The target is pyridoxal kinase from Gammaproteobacteria.

Target sequence: MSRRAWSHFFVDDAIQLADMMGPNLYELGVLTGRQLRSFDEVVEAARQLVSWGVKKVLVKHLGDCSRDKQAFEMLLVTPEQTLHIARPLYTFAKMPVGVGDLICSVMLASLLNGYEDKQALERTTSVVDAVMRLTKEHDSYELRLIDARHQIMDPQVRYQATVI

Starting nanobody, numbered sequentially along the chain: QVQLQESGGGLVQAGGSLRLSCAASGNPYFLRLMGWYRQAPGKEREFVAAINIGGRTDYADSVKGRFTISRDNAKNTVYLQMNSLKPEDTAVYYCASILAFYWGQGTQVTVSS

All structures and binding effects described here come from computation, and none is an experimental measurement.

The first step, Y29K/A100M/Y102S, lowers predicted affinity. In the starting design, Y29 in CDR1 lies against target I15 and Q16 and hydrogen-bonds to D19 and the I15 backbone. In CDR3, Y102 rests on target R3 and R4, while A100 only grazes the surface. The variant cannot be placed reliably, so the loss of the tyrosine contacts is only a possible cause. The starting design remains the running best.

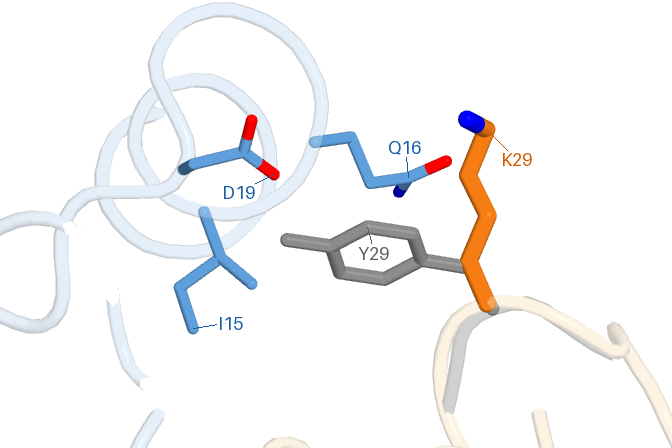
Y29K laid onto the earlier pose near target I15, Q16 and D19, with the old side chain gray, the new one orange and target residues blue. Throughout, dashed lines are the polar contacts of just the one model drawn; the text counts only contacts that most of the models share.

F30D/I98E/F101V scores far below the starting design. Binder F30 had covered target I15 and Q16, I98 had met L31 and W52, and F101 had spanned W6, E27, V30 and L31. No dependable pose emerges, but placing carboxylates against largely nonpolar surfaces and shrinking F101 are both plausibly costly.

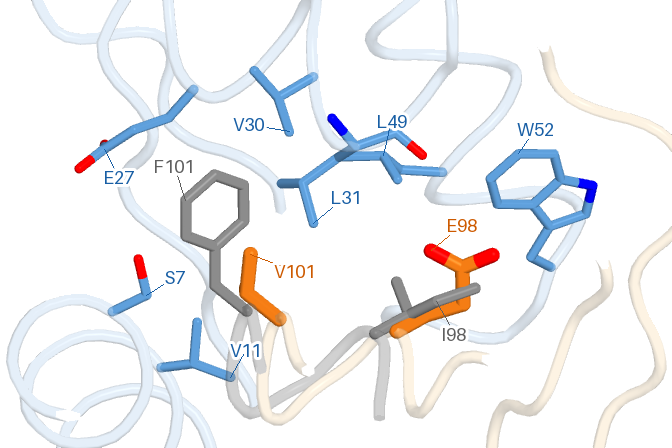
F101V and I98E with target E27, V30, L31 and W52.

The calculation strongly disfavors F30V/F101G. The binding mode is again uncertain. No charge is added this time, which suggests that removing the two rings from target I15 and the helix bearing E27 and L31 is damaging in itself.

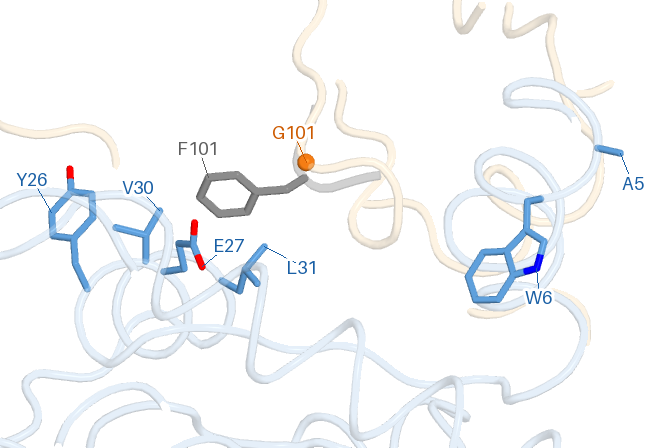
F101G with target W6, E27, V30 and L31.

With F30M/I98L/Y102S, predicted affinity is about unchanged. Binder M30 keeps target I15 and trades Q16 for D12, and L98 meets L31 and W52 as isoleucine did. S102 gives up the contacts with R3 and R4, and binder N27 and Y29 lose their hydrogen bonds to Q16 and the I15 backbone. These peripheral contacts therefore appear dispensable. The starting design is retained.

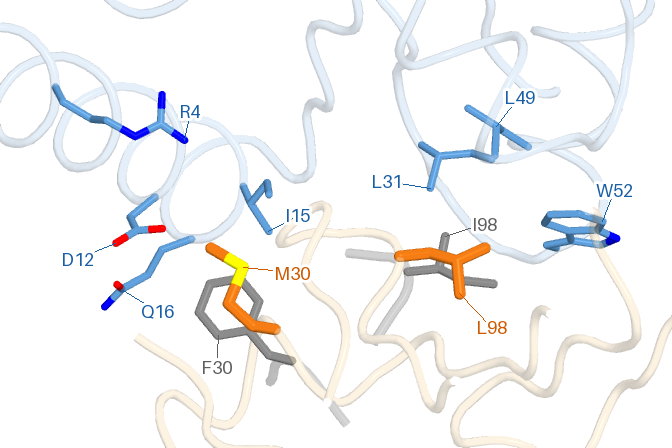
F30M and I98L with target D12, I15, L31 and W52.

N52F/I98L ranks better than the starting design and becomes the running best. In CDR2, binder N52 had hydrogen-bonded to the backbone of target W52, whereas F52 lies against W52 and G53. L98 preserves the contacts with target L31 and W52, while CDR1 loosens slightly around I15 and Q16. Added nonpolar contact may outweigh the lost hydrogen bond, although neither mutation is tested alone.

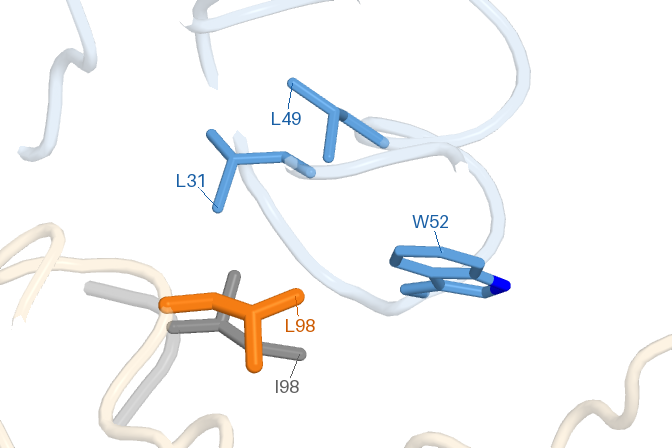
I98L with target L31, L49 and W52.

Predicted affinity falls sharply with Y29Q/L33W/L99Y. Binder Y29 had engaged target I15, Q16 and D19, L33 had sat against W52, and L99 against M21. The variant has no trustworthy pose. Larger rings may crowd the surface around target W52 and M21, but their effect cannot be separated from that of Q29.

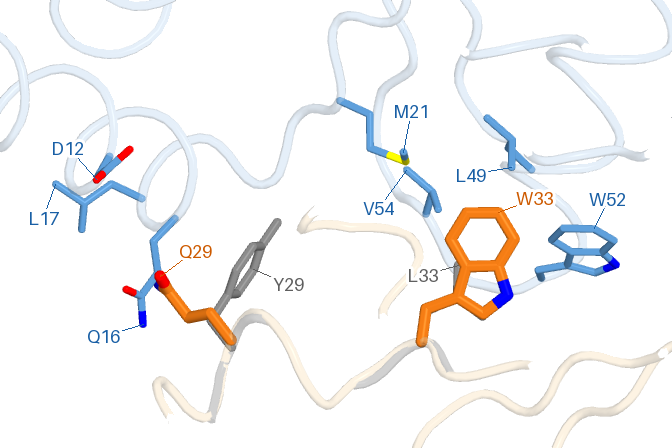
Y29Q and L33W laid onto the earlier pose near target Q16, M21 and W52.

N27S/Y29L/L98Y also ranks far worse, and its placement is unresolved. Binder N27 was only brushing target Q16, so it had little to lose. Leucine at 29 cannot keep the hydrogen bond to target D19, and tyrosine may be too bulky for the space L98 occupies between L31 and W52.

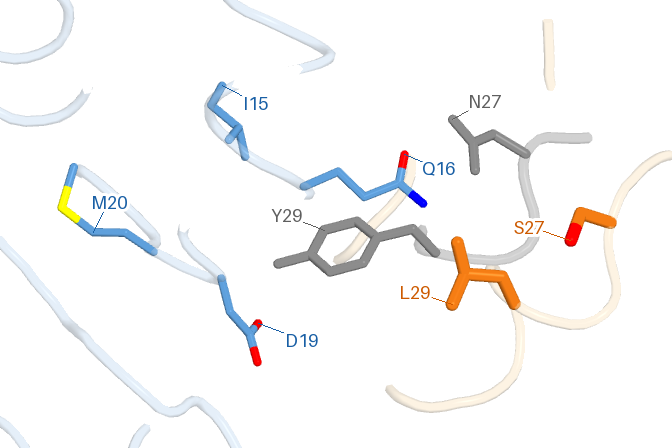
Y29L and N27S laid onto the earlier pose near target I15, Q16 and D19.

A50N/F52V/F101I is heavily disfavored by the calculation. Binder A50 and F52 had both touched target W52, and F101 had lain across Y26, E27, V30 and L31. Without a reliable pose the cause is uncertain, but the mutations put a larger, polar group beside the tryptophan and replace two broad rings with short, branched side chains.

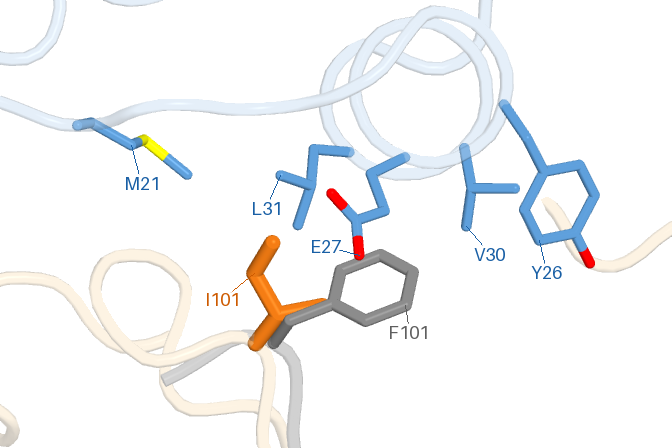
F101I with target Y26, E27, V30 and L31.

Y29H/F52N/F101Y scores above the running best. Binder H29 keeps target Q16 from the wider patch that tyrosine covered, and the restored N52 regains its hydrogen bond to the W52 backbone. Y101 rests on target E27 and L31, and framework F47 gains contact with G33. Tyrosine may suit this partly charged, partly nonpolar spot, though the three effects are not separated. The new running best carries Y29H/I98L/F101Y relative to the start.

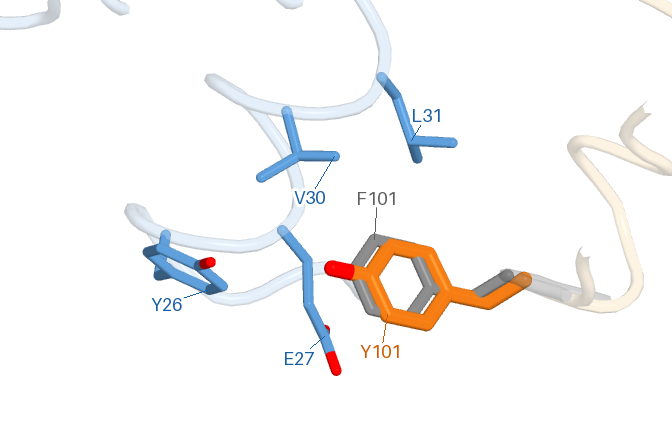
F101Y with target Y26, E27, V30 and L31.

For H29T/D58W/Y101N, predicted affinity falls steeply. Binder T29 leaves target Q16 and merely skims I15. W58 still touches target W52 but lacks the hydrogen bonds that D58 made to Q48 and W52. N101 hydrogen-bonds to E27 but no longer covers L31, which binder W103 now contacts. Binder F47 also loses T32 and G33, and N52 loses its backbone hydrogen bond, so the disruption appears to spread across the interface.

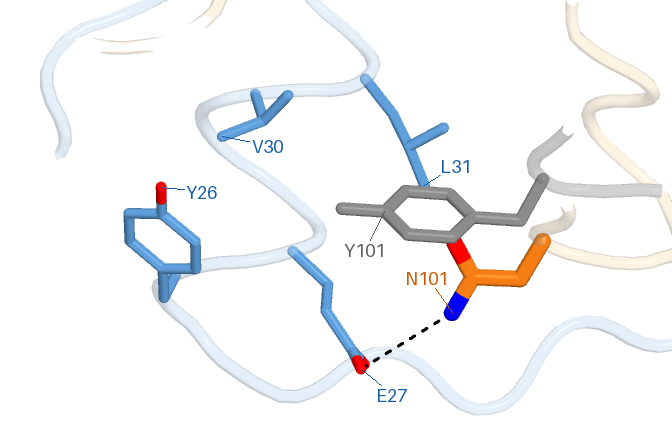
Y101N with target Y26, E27, V30 and L31.

F30Y/L98I/L99M is favored by the calculation. Binder F30 had no persistent contact at this stage, and Y30 lightly touches target D12, I15 and Q16. I98 keeps L31 and W52, M99 keeps M21 but not V54, and framework W103 gains L31. These modest changes do not clearly explain the improvement. The variant becomes the running best, carrying Y29H/F30Y/L99M/F101Y.

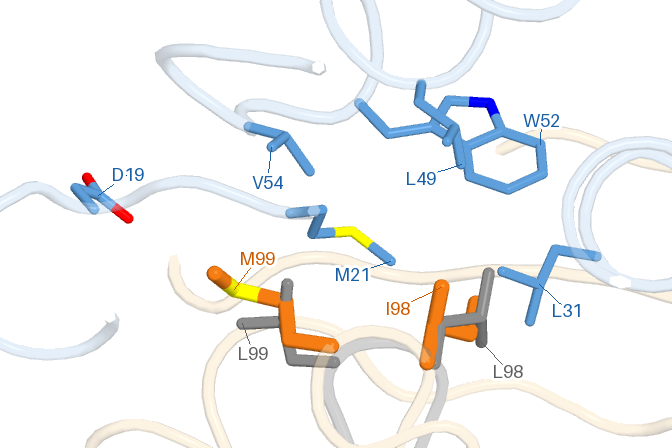
L98I and L99M with target M21, L31, W52 and V54.

H29Y/R56T/Y101F scores far below the running best. The nanobody shifts to another surface, with Y29 at target S105, T56 near I146, and F101 among residues including A109, Y115 and M153. The former contacts of binder H29 with Q16 and D19, R56 with S51, and Y101 with E27 and L31 disappear. Since Y29 and F101 occupied the original site in the starting design, the shift probably reflects the combination of mutations.

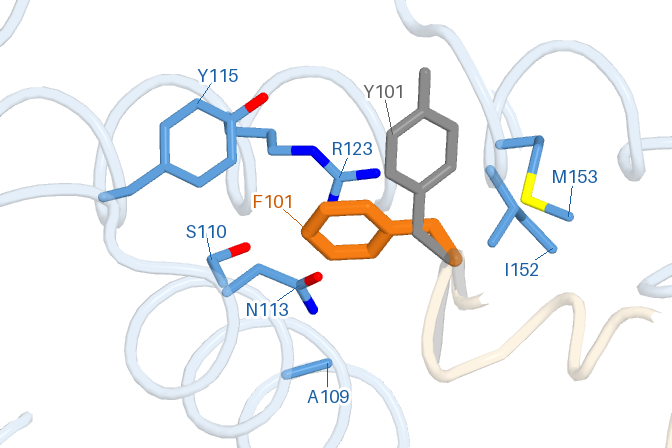
Y101F, with the old binder laid onto the new pose, near target A109, Y115, R123 and M153.

Y30L/N52L ranks worse than the running best. Binder L30 settles on target I15, and M99 gains I15 and V54, but H29 loses D19 and R56 has less contact with S51. L52 touches target G53 and cannot make asparagine's hydrogen bond to the W52 backbone. Phenylalanine also lacked that bond but lay against W52 itself, so leucine may forfeit it without similar compensation.

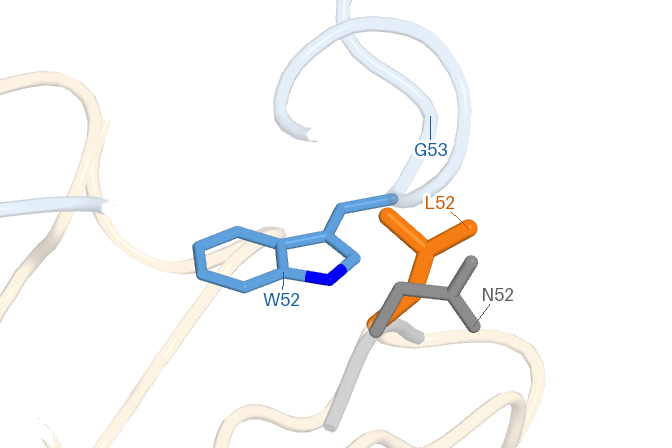
N52L with target W52 and G53.

Predicted affinity drops markedly with Y30T/Y101V. Binder T30 loses the light contacts of Y30 and finds no lasting partner. V101 still reaches target E27 and L31, so the contacts alone do not account for the size of the loss. Valine presumably covers much less of the helix than a tyrosine ring does.

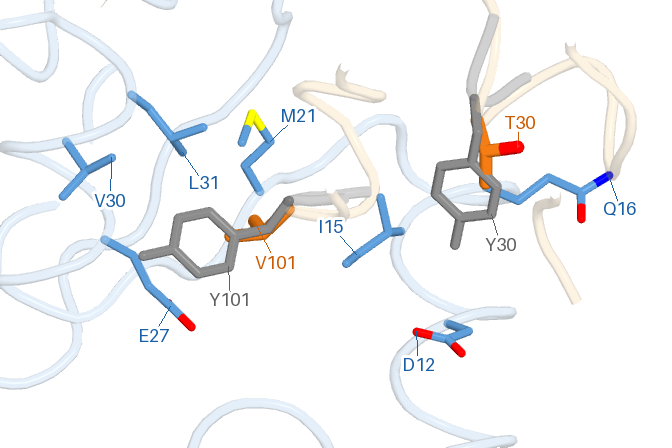
Y101V and Y30T with target I15, Q16, E27 and L31.

R56T/Y101K is disfavored by the calculation. Binder K101 keeps contact with target E27 and L31 and adds a salt bridge to E27, while M99 gains V54. T56, however, loses arginine's hydrogen bond to the S51 backbone and hardly reaches that residue. The salt bridge apparently does not offset the loss of the ring, the arginine or both.

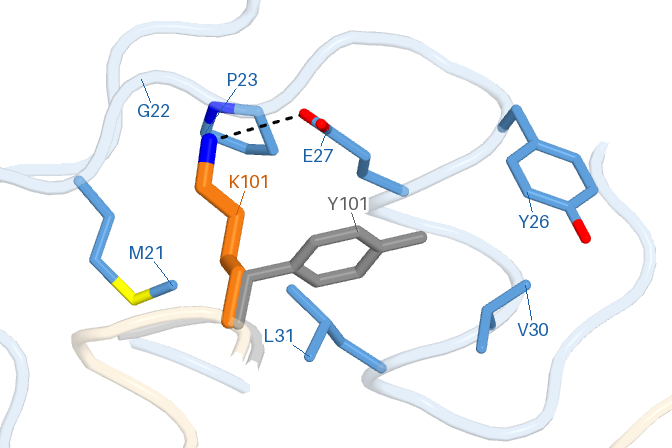
Y101K with target Y26, E27, V30 and L31.

A50T/D58G/Y101H ranks far worse. Binder T50 still touches target W52, and H101 still meets E27 and L31. G58 loses the hydrogen bond and most of the contact that D58 had with W52, and binder R56 no longer rests against S51. A weaker CDR2 grip is a likely contributor, although the threonine and histidine may also carry a cost.

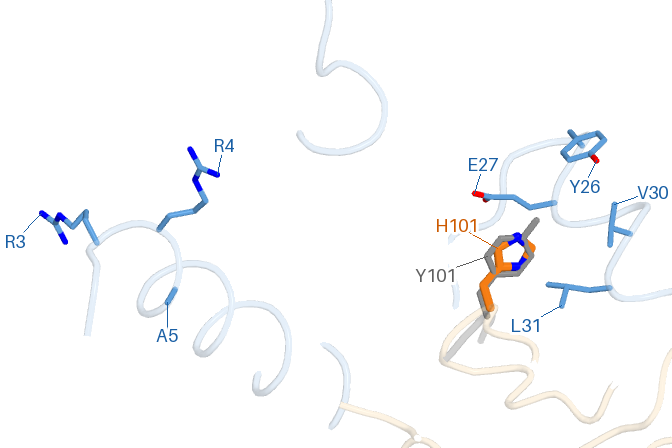
Y101H with target Y26, E27, V30 and L31.

The best design overall is the one produced by the F30Y/L98I/L99M step. It differs from the start by Y29H/F30Y/L99M/F101Y, ranks far better in predicted affinity, and has a confidently modelled interface.

Final sequence: QVQLQESGGGLVQAGGSLRLSCAASGNPHYLRLMGWYRQAPGKEREFVAAINIGGRTDYADSVKGRFTISRDNAKNTVYLQMNSLKPEDTAVYYCASIMAYYWGQGTQVTVSS

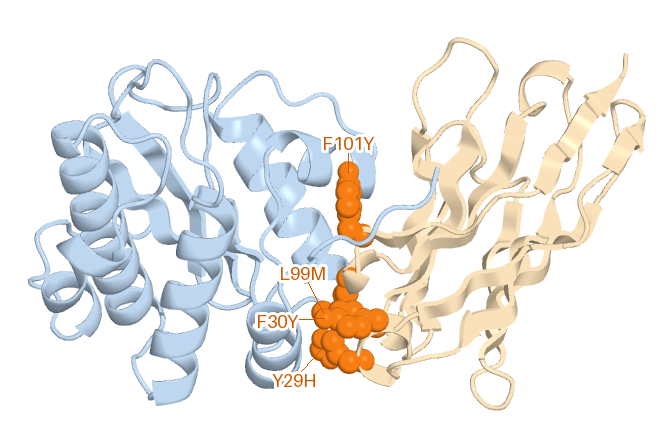
The final complex, with the target pale blue, the binder pale orange and the side chains that differ from the start as orange spheres.

The predictions favor a binder that surrounds target W52 and L31. Around W52, this means nonpolar contact from binder L33, F47 and a small A50, together with hydrogen bonds from D58 to W52, N52 to its backbone and R56 to the S51 backbone. Phenylalanine is also accommodated at binder position 52. Target L31 is held by framework Y37 and W103, an isoleucine or leucine at 98, and a six-membered ring at 101 that also covers E27, with tyrosine there in the best designs. At the edge, the favored combination places binder H29 on target Q16 and D19, Y30 near I15, and M99 on M21.

The calculations argue against small or branched side chains at binder positions 30 and 101, charge or extra bulk at 98, larger residues at 33 and 50, and removal of R56 or D58. A new polar bond to target E27 does not rescue designs that give up the ring at 101. Because every step combines mutations, these preferences are inferences from recurring patterns.